Tuning a nanobody against a bacterial DNA protection protein

The target was the DNA starvation/stationary phase protection protein from the Terrabacteria group.

Target sequence: MKQTELMNKYVADLAVLNVKFHNLHWNVVGENFETVHVYIEKLYDDLFLKFDEVAERIKMLGEFPKASLASYLELTTIEELDNKDYAIEETFKILQVELKTLKQMAHDIRLLADDNDDFVTVALMEDHIGAYDKEIWFIKQTLK

Starting nanobody, numbered sequentially along the chain: EVQLVESGGGLVQAGGSLRLSCVASGISFSIKNMAWYRQPPGNERDWVATIYGRGTIYADSVKGRFTVSRDNAKNTLYLQMNSLEPEDTATYYCWDYGSGIWGQGTLVTVSS

Folding the sequences together gives this model.
């Protein structure tokens, strides 16, 4: 697969996860609601910064990033959620699965970028992987 | 304990087909995002394919010949390999990067 084709899937995933994490942000229910509500906001805000970073890197590589909701829904590897209440534990499990998805995507892009001697993209993906590892660890500790 | 176990490797003639399986053990393990890798004799592991919640991505060397699928009820990932070539000879591994878990591998030999 071409590197920028996979990077466009990553852009789409980050865009779709913005909505998916907002769904959880609005619909989480339980004793620790406020804390989880704020944590999810931090997550989708951080992902939105990464969304911009990946799209801009595609531009720097001389291509046009996908920039429409229709294209994001076509390309995304993310499955959307129903609009309903989600318990605290269920919410954390969903967040963890999607952070692992993003970590896998960043890893796969890093492989292609390394093969292309695109070390700037390699460095960007390593930074993203580190951020995802931190959040996966936080959620793992929370679910114990 | 979670483990990944590959099977279905063997000897096949060029142009043939083979189906590999990767079974996740350790009950509650989910195989949502997983990859296939292969290690040709005397070489490093090469990426083959990654399956996501939606869609699968393939290395150019196998695109159109290999297909990844999964059966979530059986916690099993499959690699269907068609139009096999001698260059496909390798030990094949499944991998979960999110959890850092590799399988033990299954050997595929493609004879000319």
């Amino acid at each position: 697969m071409k590197q920028t084709e996979l990077m466009n899937k990553y852009v789409a995933d980050l865009a779709v996860l913005n909505v998916k994490f907002h769904n959880l942000h609005w619909n989480v229910v339980g004793e620790n609601f406020e804390t989880v509500h704020v944590y999810i906001e931090k997550l989708y805000d951080d992902l939105f910064l990464k969304f911009d970073e990946v799209a801009e890197r595609i531009k720097m590589l001389g291509e046009f990033p996908k920039a429409s909701l229709a294209s994001y829904l076509e390309l995304t590897t993310i499955e959307e959620l129903d609009n309903k209440d989600y318990a605290i534990e269920e919410t954390f499990k969903i967040l963890q699965v999607e952070l692992k998805t993003l970590k896998q995507m960043a890893h796969d892009i890093r492989l292609l970028a390394d093969d292309n001697d695109d070390f700037v993209t390699v460095a960007l993906m390593e930074d993203h992987i580190g951020a995802y590892d931190k959040e996966i660890w936080f959620i793992k500790q929370t679910l114990k | 304990e979670v483990q990944l176990v590959e099977s279905g490797g063997g000897l096949v003639q060029a142009g043939g087909s083979l189906r590999l399986s990767c079974v996740a053990s350790g009950i509650s393990f989910s195989i949502k995002n997983m990859a296939w890798y292969r290690q040709p004799p005397g070489n490093e592991r090469d990426w083959v394919a990654t399956i996501y919640g939606r869609g699968t991505i393939y290395a150019d060397s196998v695109k159109g010949r290999f297909t990844v699928s999964r059966d979530n009820a059986k916690n099993t990932l499959y690699l269907q390999m068609n139009s096999l070539e001698p260059e496909d000879t390798a030990t094949y591994y499944c991998w979960d990067y999110g959890s850092g878990i590799w399988g033990q591998g299954t050997l595929v030999t493609v004879s000319s």

Every structure and binding outcome here came from prediction, not measurement.

The first trial made the substitutions Lys32Asn + Gly53Arg + Arg54Lys in the nanobody. Lys32, in CDR1, had rested on target Val97. In CDR2, Gly53 had only grazed the target, while Arg54 had hydrogen-bonded to its backbone at Leu73, Thr76 and Thr77. The variant was more likely to bind, by the model, and became the running best. Arg53 formed a salt bridge with target Glu98 and a hydrogen bond to Thr101, despite the positive Lys20 nearby. These gains may have outweighed the contacts lost at positions 32 and 54.

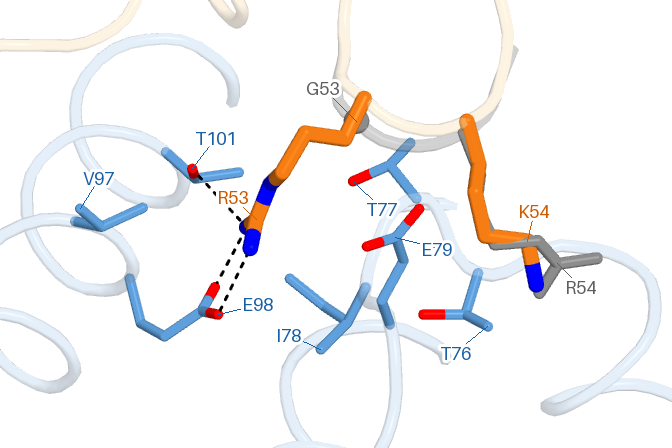
Arg54Lys and Gly53Arg near target Thr77, Glu79, Glu98 and Thr101, with old side chains gray, new ones orange and target residues blue. Here and below, any dashes link polar atoms that lie close in one sampled model; the text goes by what most predictions agree on, which may be fewer bonds.

Trial 2, Tyr52Phe + Tyr97Phe, removed two hydroxyls. Tyr52 in CDR2 had nestled against target Thr77, Thr101, Gln104 and Met105, hydrogen-bonding to Asp108 and the helix backbone. Tyr97 in CDR3 had lain across target Lys103, Gln104 and His107. The model judged binding far less likely and gave no reliable pose. Since phenylalanine keeps the ring, at least one hydroxyl probably mattered.

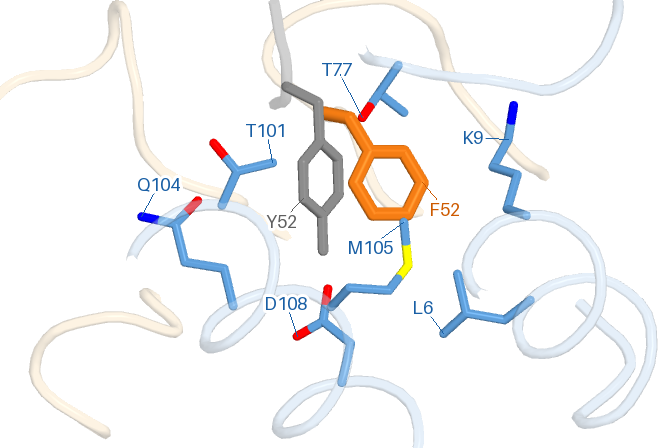
Tyr52Phe among target Thr77, Gln104, Met105 and Asp108.

Tyr52Lys + Arg53Glu + Lys54Arg came next, changing that CDR2 tyrosine, the arginine paired with target Glu98, and the lysine against target Thr77 and Glu79. Predicted binding became far less likely, with no dependable structure to inspect. Losing the ring and facing Glu98 with another acid were both plausible costs.

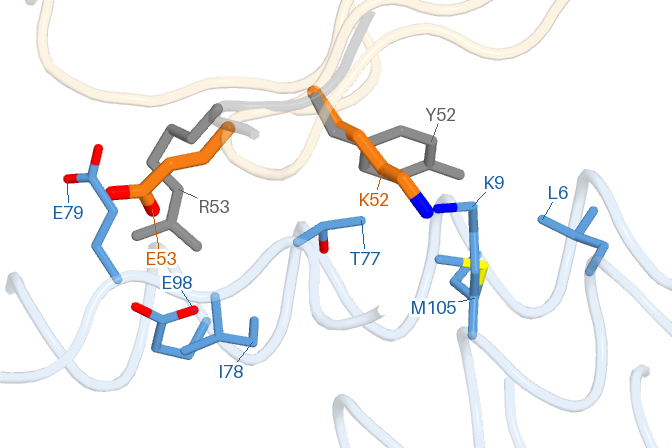
Tyr52Lys and Arg53Glu laid onto the earlier pose, near target Thr77, Glu98 and Met105.

Trial 4 was Phe29Arg + Thr50Ala. Phe29 in CDR1 had no consistent target contact, whereas Thr50 in CDR2 touched target Gln104 and hydrogen-bonded to Asp108. This design was far less likely to bind, by the model, and its placement was uncertain. Alanine cannot supply that hydrogen bond, and a charge at position 29 may also have disturbed CDR1.

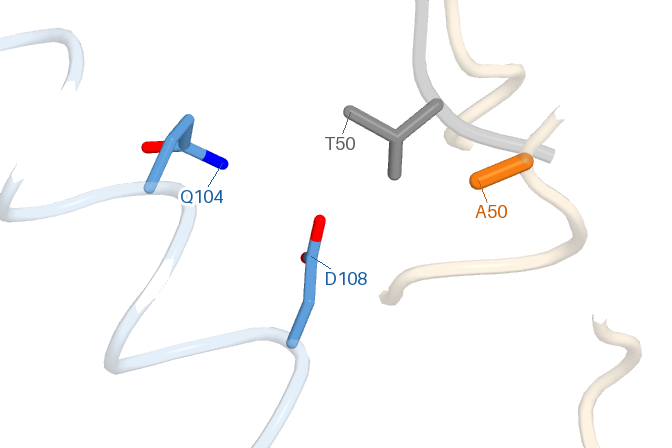
Thr50Ala beside target Gln104 and Asp108.

Lys54Tyr + Tyr58Lys exchanged two CDR2 side chains. Lys54 had leaned on target Thr77 and Glu79, and Tyr58 had shared a backbone hydrogen bond with target Met1. The model found the result far less likely to bind and could not settle on a pose. Removing a positive charge beside Glu79 may have contributed, though the substitutions were not separated.

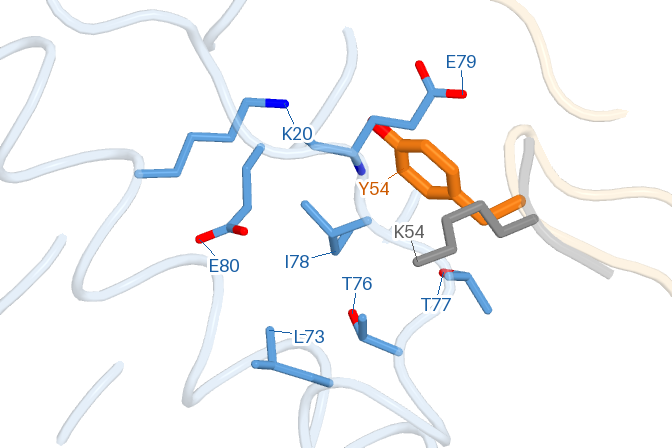
Lys54Tyr laid onto the earlier pose, near target Leu73, Thr77 and Glu79.

Trial 6, Tyr52His + Tyr97Asn, put smaller polar residues in place of the tyrosines flanking target Gln104. Binding was far less likely in the prediction, which yielded no trustworthy complex. Polarity alone apparently could not replace the reach and broad surface of both tyrosines.

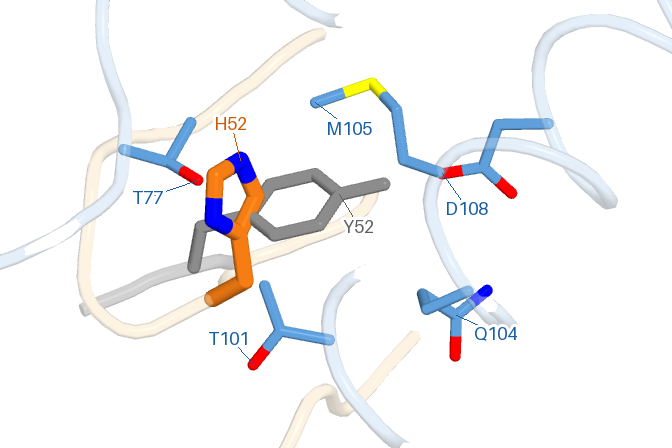
Tyr52His laid onto the earlier pose, near target Gln104, Met105 and Asp108.

Phe29Asp + Trp95Gln + Tyr97Leu replaced the noncontacting CDR1 phenylalanine and both CDR3 rings that met target His107. By the model, this variant was far less likely to bind. Its pose was unresolved, so lost aromatic packing along the helix was only one possible cause.

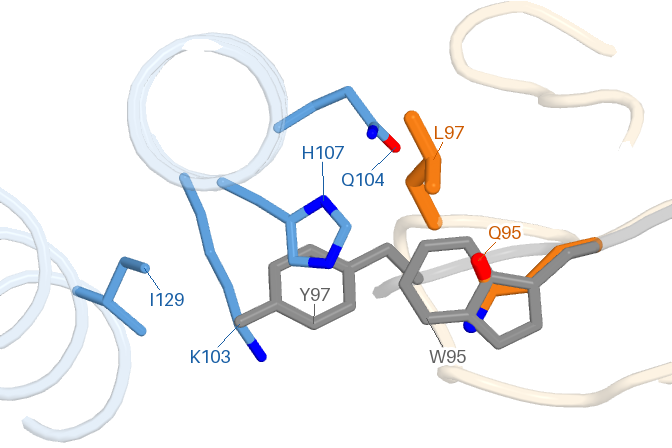
Tyr97Leu and Trp95Gln laid onto the earlier pose, near target Lys103, Gln104 and His107.

Trial 8, Phe29Leu + Ile57Tyr, revisited position 29 and enlarged the CDR2 residue tucked against target Met1, Leu6 and Asp108. The model rated it far less likely to bind. Tyr57 kept Met1 but otherwise touched target Lys9 and Thr77, and binder Thr50 lost its packing against Asp108. The ring may have been too bulky for that spot, and new hydrogen bonds from binder Tyr37 and Tyr97 to target His107 and Lys103 did not compensate.

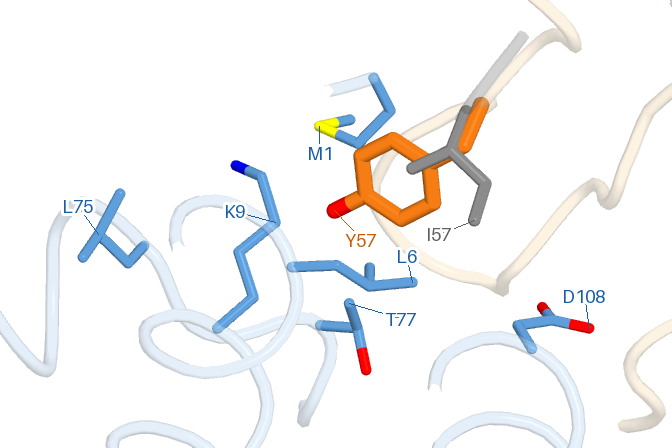
Ile57Tyr among target Met1, Leu6, Lys9, Thr77 and Asp108.

In Phe29Leu + Trp95Leu, the same CDR1 substitution accompanied a change to the tryptophan resting on target His107. The design came out less likely to bind, by the model. Leu95 made no lasting target contact, although the extra Tyr37 and Tyr97 hydrogen bonds appeared again. Leucine was probably too small to cover the histidine.

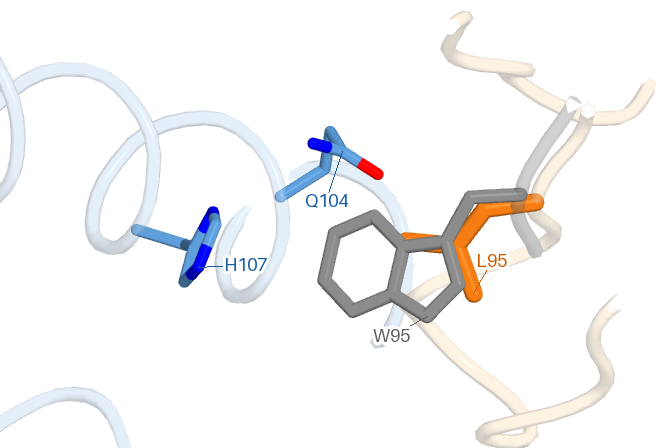
Trp95Leu beside target Gln104 and His107.

Trial 10 combined Phe29Leu + Asn33Gly + Tyr52Ser. Asn33 in CDR1 had hydrogen-bonded to target Thr101, which binder Tyr52 also touched. Computed binding was far less likely, and no convincing pose emerged. Shortening both side chains could have left a gap over the target helix.

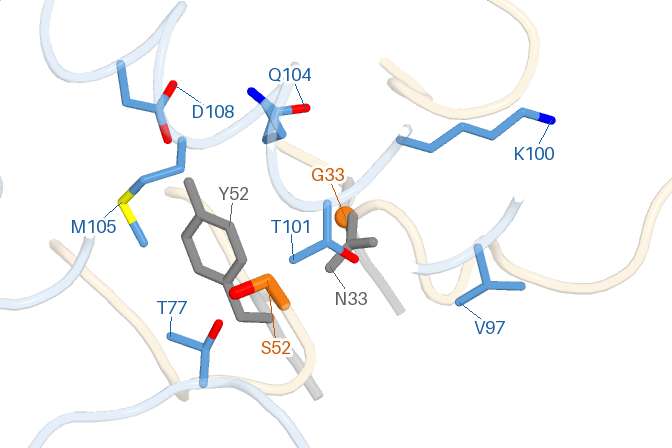
Tyr52Ser and Asn33Gly laid onto the earlier pose, near target Thr101, Gln104 and Asp108.

Phe29Leu + Met34Ile altered two CDR1 residues, neither in regular contact with the target. The model found this variant more likely to bind, making it the running best. Leu29 and Ile34 also stayed off the interface, so contacts did not explain the gain. These hydrophobic replacements may have adjusted the packing beneath the loop.

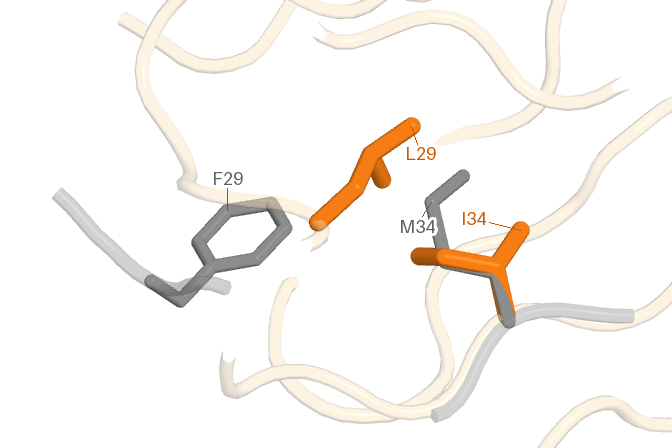
Phe29Leu and Met34Ile, with the old binder laid onto the new pose and no target residue close enough to draw.

Trial 12 was Asn33Lys + Thr50Pro, replacing hydrogen-bond partners of target Thr101 and Asp108. It was far less likely to bind, by the model, with no reliable placement. Lysine may have been too long, while proline lacks threonine's hydroxyl and can distort a strand.

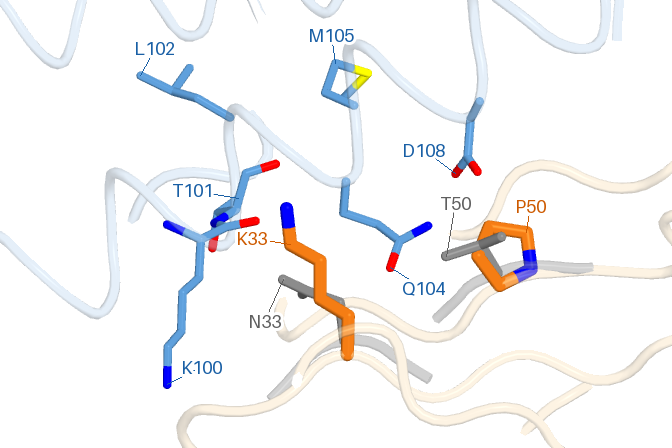
Asn33Lys and Thr50Pro laid onto the earlier pose, near target Thr101, Gln104 and Asp108.

Lys54Arg + Gly98Asp followed. Lys54 still lay against target Thr77 and Glu79, while Gly98 in CDR3 had no stable partner. Binding became more likely, by the model, and both substitutions joined the running best. Arg54 recovered hydrogen bonds to the target backbone at Leu73 and Thr76, and Asp98 formed salt bridges with target Lys100 and Lys103. Arginine's branched hydrogen-bonding tip, the new charge pairing, or both could have helped.

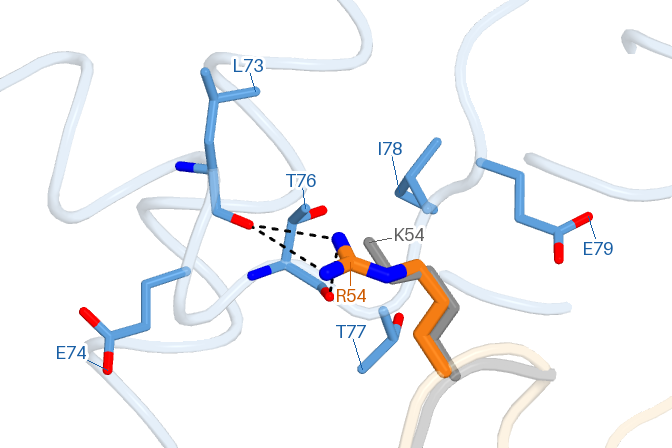
Lys54Arg near target Leu73, Thr76, Thr77 and Glu79.

Trial 14, Arg53Glu + Asp98Glu, reversed the charge paired with target Glu98 and lengthened the acid bridging target Lys100 and Lys103. The model considered binding less likely. Binder Glu53 now sat near the like-charged target Glu98. Binder Glu98 kept its salt bridge only with Lys103 and approached target Asp133. Repulsion at either site was a plausible cause.

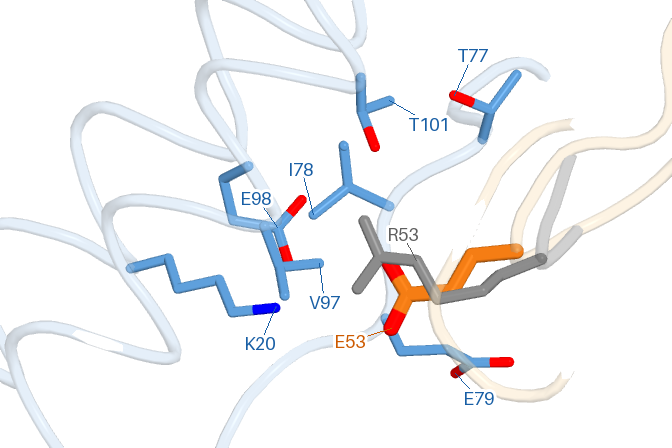
Arg53Glu near target Lys20, Glu79, Glu98 and Thr101.

Arg53Ser + Arg54Lys + Ile57Val changed the arginines holding target Glu98 and the backbone around Thr76, along with the isoleucine touching target Met1, Leu6, Lys9 and Asp108. This design was less likely to bind, by the model. Ser53 only skimmed the surface, Lys54 traded arginine's hydrogen bonds for a backbone bond to target Thr77, and Val57 no longer reached Asp108. Binder Asp98 also lost its bridge to target Lys103, so several losses may have added up.

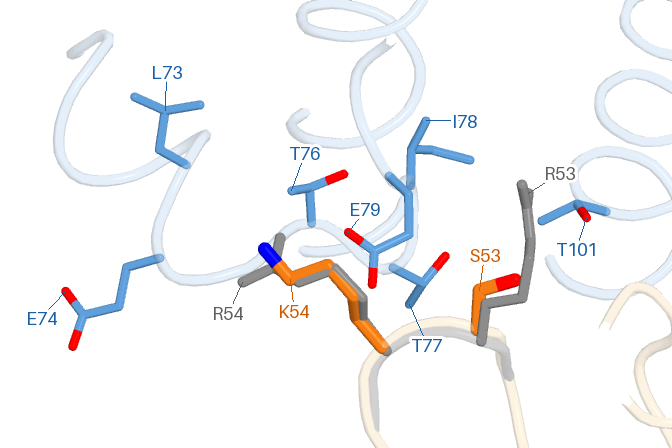
Arg54Lys and Arg53Ser near target Leu73, Thr76, Thr77 and Glu79.

Trial 16 made Arg53Pro + Asp98Ser + Ser99Gly. Arg53 and Asp98 had carried the salt bridges, while Ser99 in CDR3 had no persistent contact by then. Predicted binding was far less likely. Pro53 merely brushed the target, and Ser98 touched target Lys100 without a charge to pair with it. Losing salt bridges in both loops probably hurt, perhaps along with altered loop flexibility.

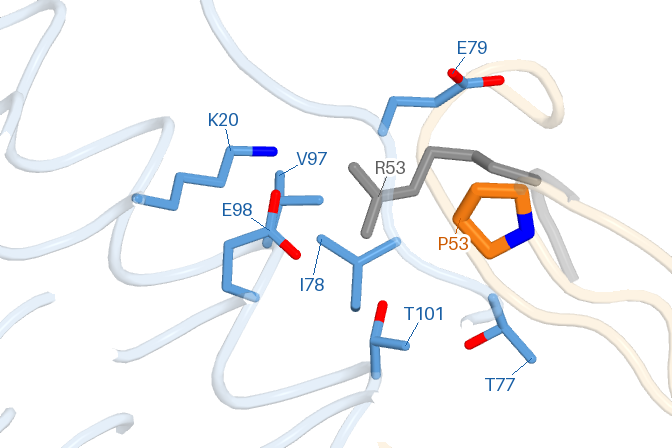
Arg53Pro near target Thr77, Glu79, Glu98 and Thr101.

Tyr52Met + Tyr97Phe returned to the tyrosines around target Gln104. The model rated the variant far less likely to bind and offered no firm pose. Both replacements were hydrophobic but lacked a hydroxyl, again suggesting that nonpolar bulk was not enough.

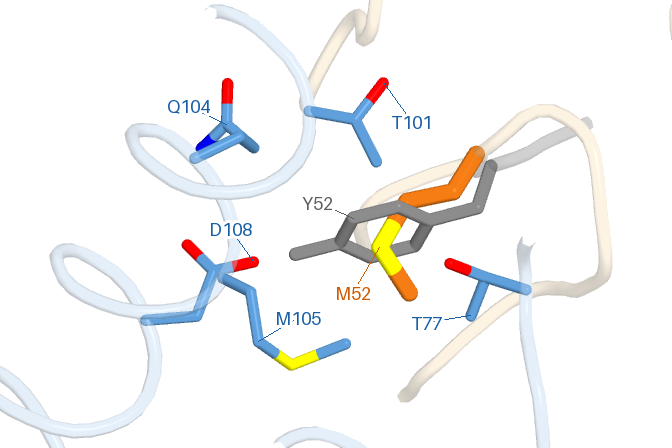
Tyr52Met laid onto the earlier pose, near target Thr101, Gln104, Met105 and Asp108.

The overall best came from trial 13 and was far more likely to bind than the start, by the model. It carried Phe29Leu + Lys32Asn + Met34Ile + Gly53Arg + Gly98Asp, with position 54 back to its original arginine.

Final sequence: EVQLVESGGGLVQAGGSLRLSCVASGISLSINNIAWYRQPPGNERDWVATIYRRGTIYADSVKGRFTVSRDNAKNTLYLQMNSLEPEDTATYYCWDYDSGIWGQGTLVTVSS

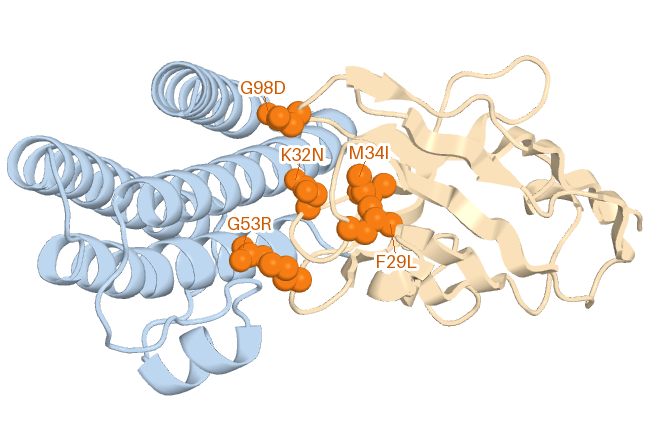
The whole final complex, with the target pale blue, the binder pale orange and side chains that differ from the start as orange spheres.

The predictions favor a binder that covers the target helix from Val97 to Leu111 with aromatic and small polar side chains. On the binder, that means Tyr52 and Thr50 hydrogen-bonding to target Asp108, Asn33 meeting target Thr101, and Trp95 and Tyr97 against target His107. Around this core they favor complementary charges, with Arg53 facing target Glu98 and Asp98 facing target Lys100 and Lys103. They also favor Arg54 reaching the target backbone and a compact, branched Ile57 beside target Leu6.

Because substitutions came in groups, these individual preferences are inferences. The changes to avoid, by the model, are replacing Tyr52, shrinking the CDR3 rings, removing the Thr50 hydroxyl, putting a bulky ring at position 57, and neutralizing or reversing the paired charges.